User: How can a nanobody grip a site on bacterial acylphosphatase where charged side chains lie among greasy ones?
Target: MKGVHLRIGGKVQGVFFRAFTRDLANSLGICGFVQNEPDGSVTVEAEGPAERIQSFIEGLRTGPPRAKVMTFALEEQPEKGYVGFELRR
Starting nanobody: QVQLVESGGGLVQAGGSLRLSCAASGLTFSTYQTGWFRQAPGKEREFVAAIFRNGLTAYADSVKGRFTISRDNSKNTQYLQMNSLKPEDTAVYYCAAKEVIYTTVGPVKDYWGQGTQVTVSS

The predicted pose of the binder on its target:
Amino acid sequence: MKGVHLRIGGKVQGVFFRAFTRDLANSLGICGFVQNEPDGSVTVEAEGPAERIQSFIEGLRTGPPRAKVMTFALEEQPEKGYVGFELRR
Amino acid sequence: QVQLVESGGGLVQAGGSLRLSCAASGLTFSTYQTGWFRQAPGKEREFVAAIFRNGLTAYADSVKGRFTISRDNSKNTQYLQMNSLKPEDTAVYYCAAKEVIYTTVGPVKDYWGQGTQVTVSS
């Protein structure tokens, strides 16, 4: 199991980024959340098997079609025990 | 030069099936994240399915259980098998290949096909 914290910047709000993230997480069996931030960025915390986390990160690096991911900060973190994947505001 | 060429679209009755193909030249699909997106009239282009470099797949919730993405690396071709089609699946379907890069700054290069029309009648 691997846990990550992501802060994603660019044109990433108002472009269905959170819905895209949830669809990826559900398909890959990733637990955690996605949240819009007041500064226009998106925060994602995710945990799951390392191979699945790697694919999840690949998908988010480009985002959905209307997104323009310009910054992509990733930090590893200890598991927090998330259950399911949550769209936060 | 990179080219992604979709085929297999057409008109089908609700409940029917279609298989889309996308052949690539100028890049090797197995080294990219690849997938399918679609755009219905008056709507934004939306995610349908992806296949990752390690072979894992992901789907939009609206198509799970009905659509299957696959890739034949020896033919440099990906496929979308669409079963139990509904009128709301009517859209232009686009093949995509996206570079996998680990830089923390700057845009990632995308490649897109020209699209193939799928029309599902009731």

Reply: It must cover nonpolar patches while leaving polar groups paired or in water. All structures and binding effects here are computed, with no experimental measurement. Numbering is sequential along each chain, and swaps are always in the nanobody. Each design is compared with the baseline, the best so far.

User: What does p.Phe52Thr/p.Thr57Tyr/p.Pro107Met do?

Reply: Predicted binding is sharply reduced, with no reliable pose. In the baseline, CDR2's Phe52 rests on target Leu28, Ser55 and Glu58, and CDR3's Pro107 on target Met70. Losing either ring could matter.

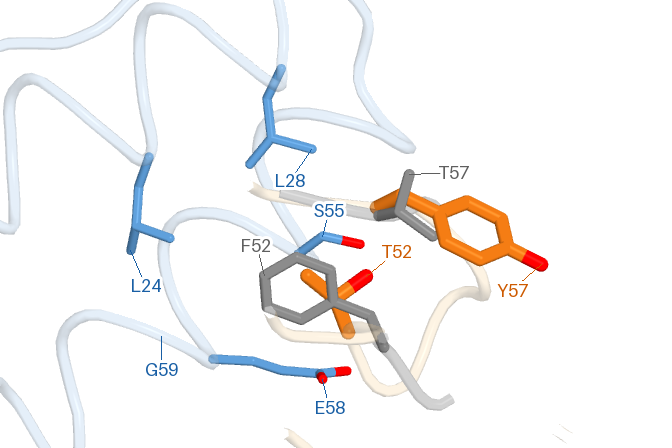
Here p.Phe52Thr/p.Thr57Tyr is overlaid on the baseline near target Leu28 and Ser55, with old side chains gray, new ones orange and target residues blue. Dashes in these pictures mark polar contacts in a single prediction; a bond that most other predictions lack is treated as absent in the text.

User: And p.Phe52Gln/p.Thr104Ile/p.Val105Tyr?

Reply: This is predicted to be very damaging, leaving placement uncertain. Polar glutamine may cover target Leu28 poorly, though Thr104, backbone-bonded to target Phe72, also changes.

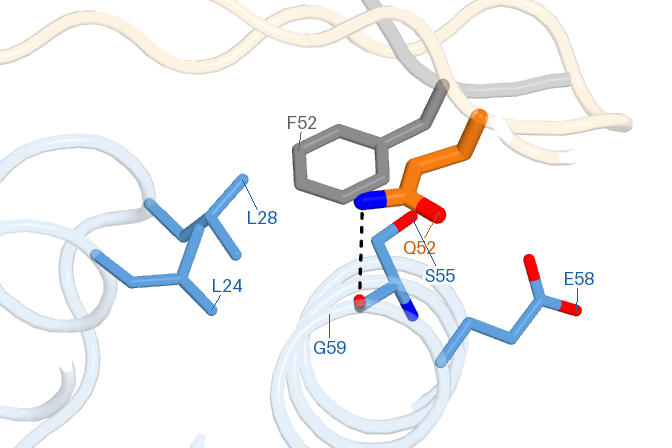
The p.Phe52Gln swap beside target Leu28, Ser55 and Glu58.

User: What about p.Phe29Leu/p.Gln33Leu/p.Val108Leu?

Reply: Predicted binding is improved, making this the baseline. In CDR1, position 29 stays off the target and 33 still only grazes it. Leu108 keeps target Arg61 but loses Thr62. Nanobody Ala58 gains target Leu24, while Phe52 loses target Glu58. These shifts don't clearly explain the gain.

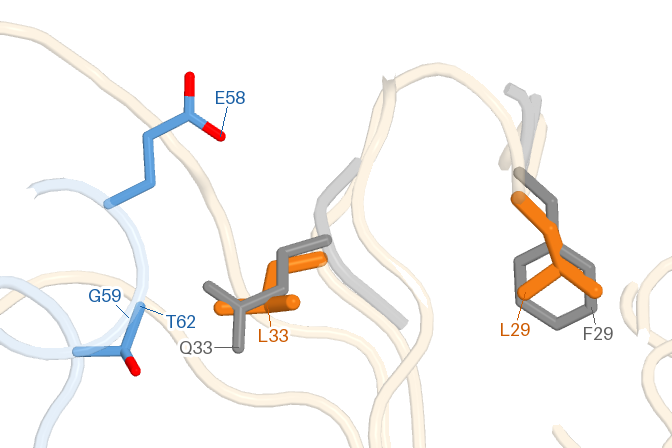
The p.Gln33Leu/p.Phe29Leu swaps, with target Glu58, Gly59 and Thr62.

User: How does p.Phe52Tyr/p.Thr57Val/p.Val105Pro fare?

Reply: Predicted binding is greatly reduced, and no convincing complex forms. Tyrosine adds a hydroxyl where Phe52 meets target Leu28, and proline may distort CDR3.

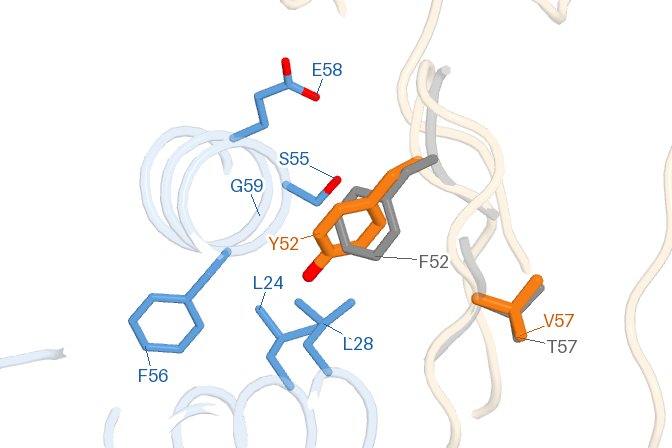
An overlay of p.Phe52Tyr/p.Thr57Val on the baseline, near target Leu28 and Ser55.

User: And p.Phe52Thr/p.Glu99Ile/p.Tyr102Phe?

Reply: The set is predicted to be severely damaging, with no dependable pose. It removes both the Phe52 ring and the hydroxyl of Tyr102, which hydrogen-bonds to target Gln54 and Glu58. Their effects can't be separated here.

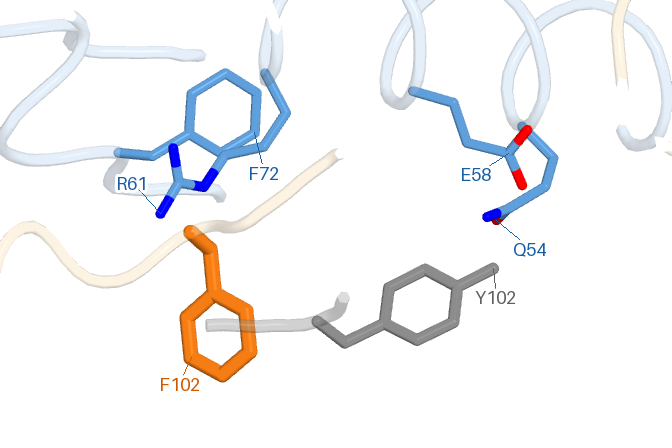
An overlay of p.Tyr102Phe on the baseline, near target Gln54 and Glu58.

User: What happens with p.Ala58Ser/p.Tyr59Arg?

Reply: Predicted binding is much reduced, and docking becomes uncertain. Ala58 lies against target Leu24, which may disfavor polar serine. Tyr59 bonds to target Ser27 through its backbone, so arginine's effect is unclear.

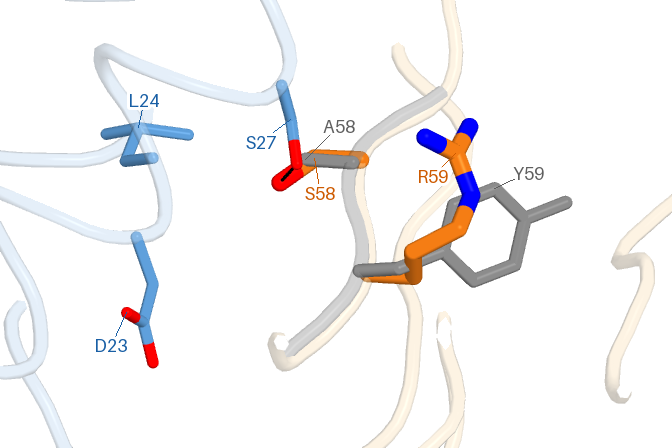
The p.Ala58Ser/p.Tyr59Arg swaps near target Asp23, Leu24 and Ser27.

User: How about p.Asn54Arg/p.Glu99His/p.Ile101Thr?

Reply: These are predicted to be highly damaging, yielding no credible pose. Asn54 hydrogen-bonds to target Glu51 and Ser55, and arginine may be too long to do the same.

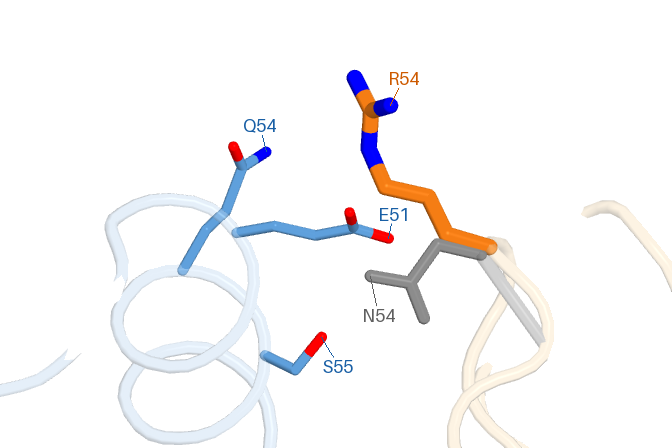
The p.Asn54Arg swap beside target Glu51, Gln54 and Ser55.

User: And p.Leu56Ile/p.Tyr102Phe/p.Leu108Val?

Reply: The trio is predicted to be advantageous and becomes the baseline. Phe102 trades tyrosine's hydrogen bonds for packing against target Ile57, Glu58, Arg61 and Phe72, a plausible home for a nonpolar ring. Val108 regains target Thr62, while Ile56 loses target Leu28 and Arg52. No swap can take sole credit.

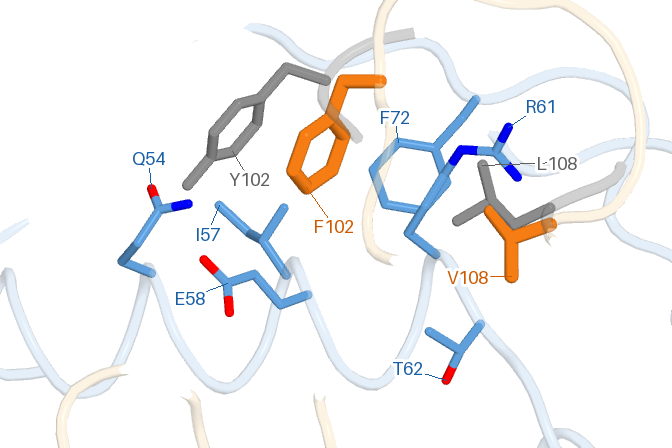
The p.Tyr102Phe/p.Leu108Val swaps among target Ile57, Arg61, Thr62 and Phe72.

User: What of p.Leu33Ser/p.Tyr59Pro/p.Val108Ile?

Reply: Predicted binding is steeply reduced, without a trustworthy pose. Proline lacks a backbone NH and may disrupt position 59's bond to target Ser27. Isoleucine also adds bulk beside target Arg61 and Thr62.

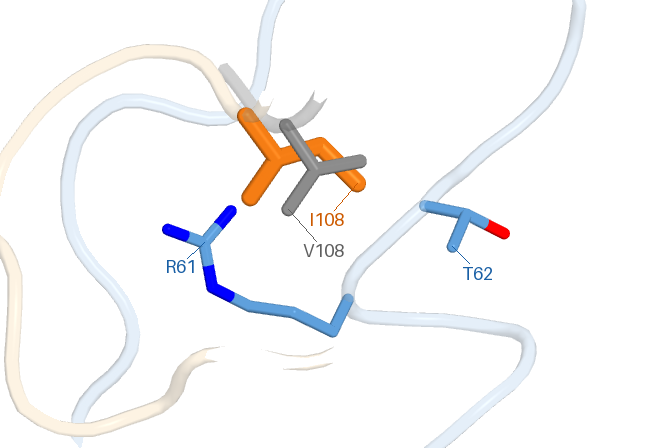
The p.Val108Ile swap beside target Arg61 and Thr62.

User: And p.Thr104Val?

Reply: Predicted binding is improved, and the baseline takes this swap. A methyl replaces a hydroxyl, while the backbone bond to target Arg61 persists. Contacts don't explain the gain, though valine may be easier to shield from water.

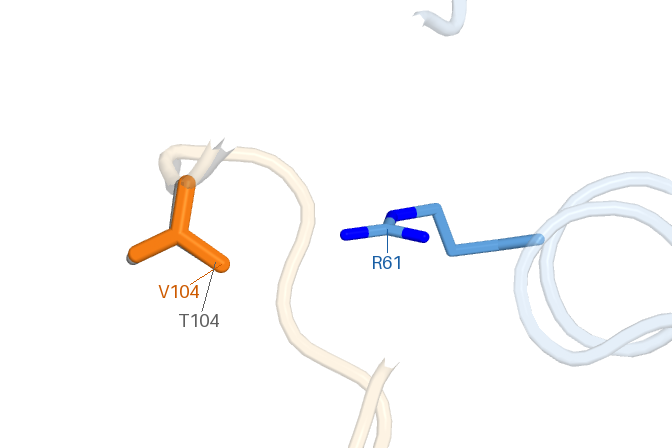
The p.Thr104Val swap near target Arg61.

User: What does p.Gly106Ser/p.Val108Thr do?

Reply: It is predicted to be damaging. Ser106 keeps the bond to target Arg61 but loses glycine's backbone pairing with target Met70, perhaps because a side chain alters the loop's shape. The more polar Thr108 loses target Thr62.

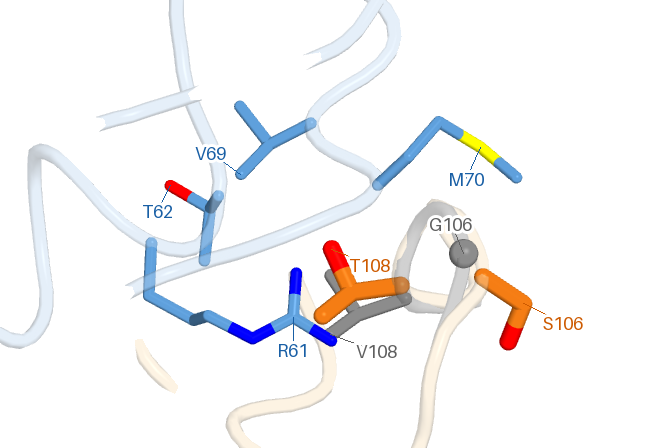
The p.Gly106Ser/p.Val108Thr swaps near target Arg61, Thr62 and Met70.

User: How about p.Ile56Leu/p.Ile101Gln?

Reply: Predicted binding is improved, so both enter the baseline. Leu56 reaches target Leu28 again, suggesting that branching farther from the backbone fits better. Gln101 retains the backbone bond to target Arg61 and may share the credit.

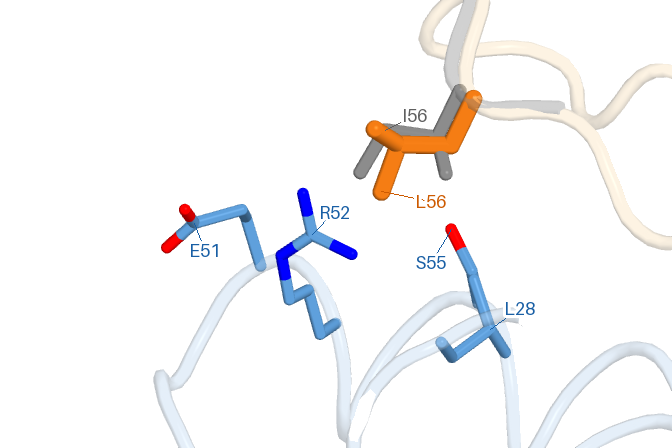
The p.Ile56Leu swap beside target Leu28, Glu51 and Arg52.

User: And p.Leu56Ile/p.Thr57Arg/p.Gly106Ser?

Reply: Here predicted binding is strongly reduced. Ile56 loses target Leu28, Arg57 finds no lasting partner, and Ser106 again forfeits the Met70 pairing. Framework Phe47 also leaves target Asp23 and Leu24, suggesting wider loosening.

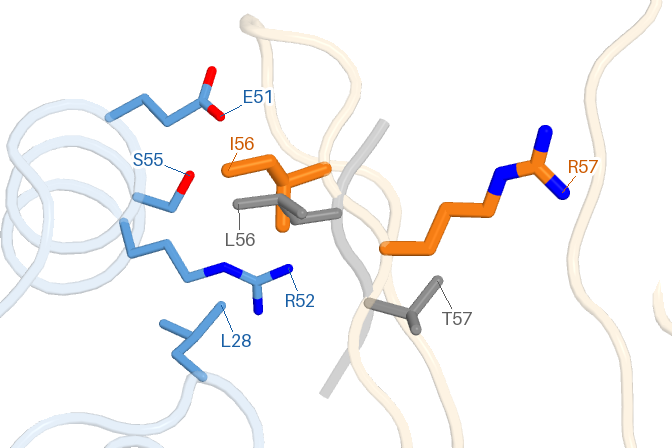
The p.Leu56Ile/p.Thr57Arg swaps near target Leu28, Glu51 and Arg52.

User: What about p.Phe52Asp/p.Leu56Tyr/p.Phe102Asp?

Reply: This is predicted to be very damaging, with no settled pose. Charges replace rings that cover target Leu28 and Ile57, and target Glu58 may repel them.

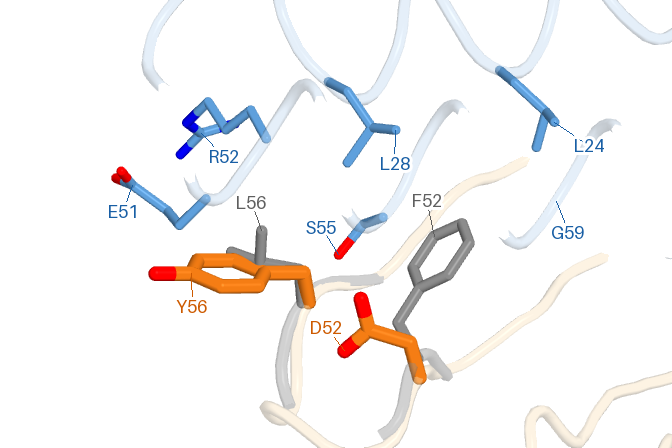
An overlay of p.Leu56Tyr/p.Phe52Asp on the baseline, near target Leu28 and Glu51.

User: And p.Leu33Phe/p.Leu56Ile/p.Gly106Trp?

Reply: Predicted binding is heavily reduced, and the pose is unreliable. Tryptophan may crowd Gly106's close approach to target Met70, though Leu33, now against target Glu58, also grows.

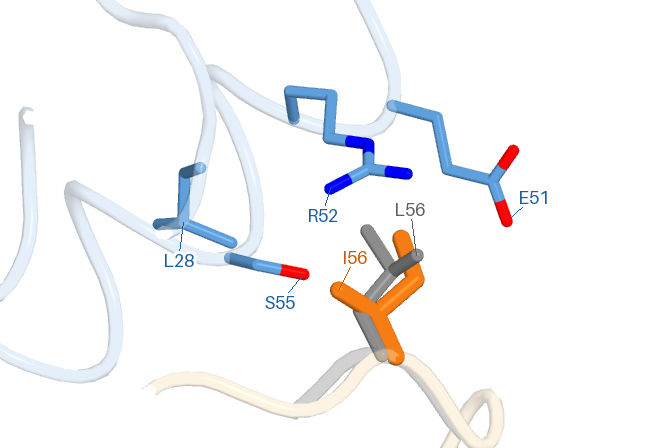
The p.Leu56Ile swap near target Leu28, Glu51 and Arg52.

User: How does p.Phe52His/p.Lys98Arg/p.Gly106Tyr fare?

Reply: It is predicted to be severely damaging, leaving no clear placement. Histidine offers target Leu28 a more polar ring, and tyrosine adds bulk beside target Met70. Either could contribute.

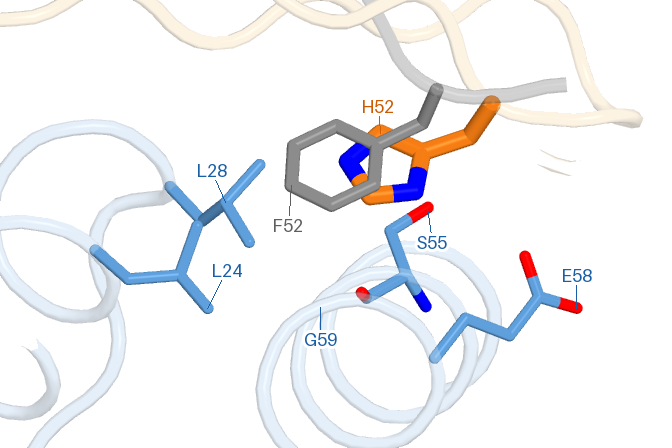
The p.Phe52His swap beside target Leu28 and Ser55.

User: And p.Lys98Met?

Reply: Predicted binding is essentially unchanged, and the baseline keeps lysine. Both side chains lean on target Thr62, suggesting that the aliphatic stem matters more than the charge.

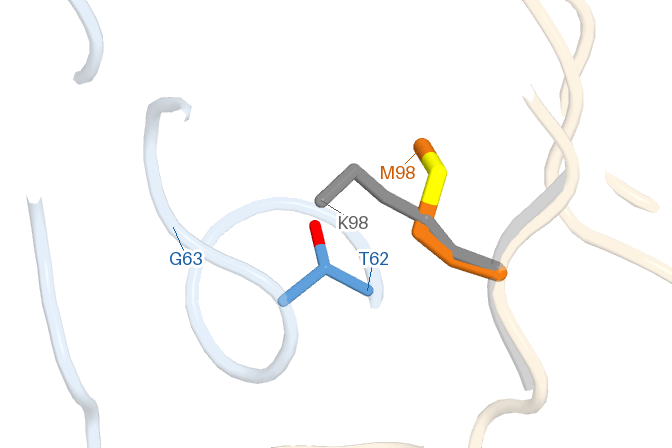
The p.Lys98Met swap beside target Thr62 and Gly63.

User: What of p.Phe52Ser/p.Phe102Thr/p.Val104Arg?

Reply: Predicted binding is drastically reduced, with no convincing pose. Small polar groups probably cannot cover target Leu28 and Ile57 as the rings do, and Arg104 brings like charge near target Arg61.

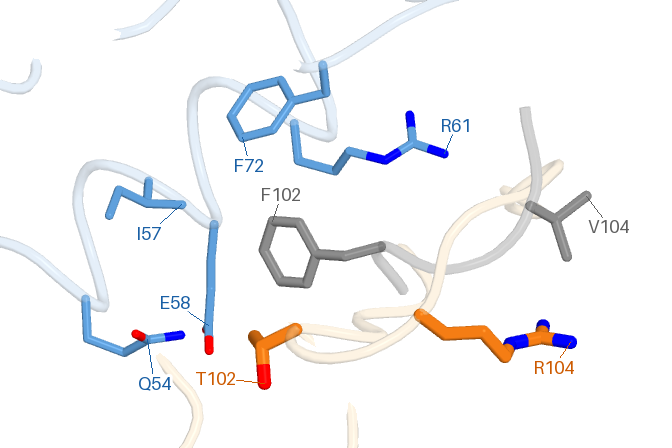
An overlay of p.Phe102Thr/p.Val104Arg on the baseline, near target Ile57, Arg61 and Phe72.

User: And p.Gly106Tyr/p.Pro107Leu/p.Val108Asp?

Reply: Together they are predicted to be highly damaging. Tyr106 touches target Lys68 and Met70, as Pro107 does in the baseline, but loses glycine's backbone bonds. Leu107 makes no lasting contact, Asp108 only brushes target Arg61, and Val104's bond to that arginine disappears.

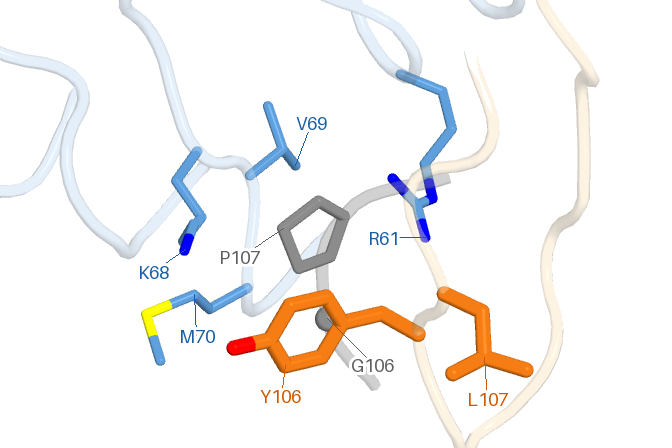
The p.Gly106Tyr/p.Pro107Leu swaps near target Arg61, Lys68 and Met70.

User: Which design comes out best?

Reply: The one carrying p.Phe29Leu/p.Gln33Leu/p.Ile101Gln/p.Tyr102Phe/p.Thr104Val. Its predicted binding is greatly improved over the start, with a confidently modelled interface.
Final nanobody: QVQLVESGGGLVQAGGSLRLSCAASGLTLSTYLTGWFRQAPGKEREFVAAIFRNGLTAYADSVKGRFTISRDNSKNTQYLQMNSLKPEDTAVYYCAAKEVQFTVVGPVKDYWGQGTQVTVSS

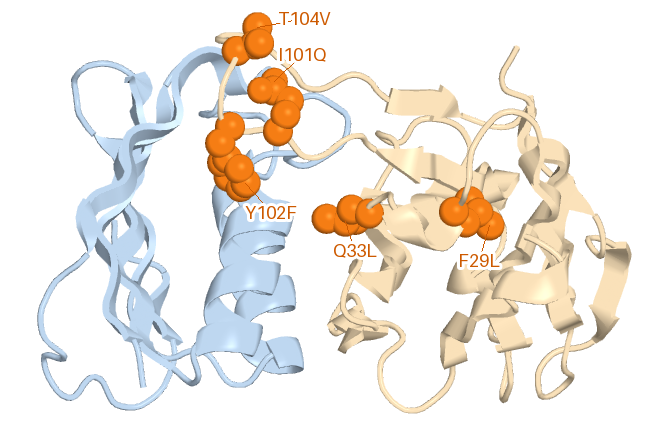
The final complex, with the target pale blue, the nanobody pale orange and changed side chains as orange spheres.

User: So what does this target want from a binder?

Reply: The predictions favor nonpolar cover on its helices: Phe52 and Leu56 over target Leu28, and Phe102 against target Ile57 and Phe72. In CDR3, they favor backbone bonds to target Arg61 from positions 101, 104 and 106, with valine over threonine at 104, glycine at 106 pairing with target Met70, and compact Pro107 and Val108 alongside. Position 98 accepts lysine or methionine.

Nanobody Asn54 supplies hydrogen bonds, and Arg53, Glu44 and Asp61 form salt bridges with target Glu58, Arg66 and Arg22, respectively. Framework Phe37 and Phe47 cover target Pro65 and Phe20. Most of these supporting positions are never varied.

The predictions argue against replacing Phe52, adding any side chain at 106, or putting small polar groups at 102, although each warning rests on designs with several swaps.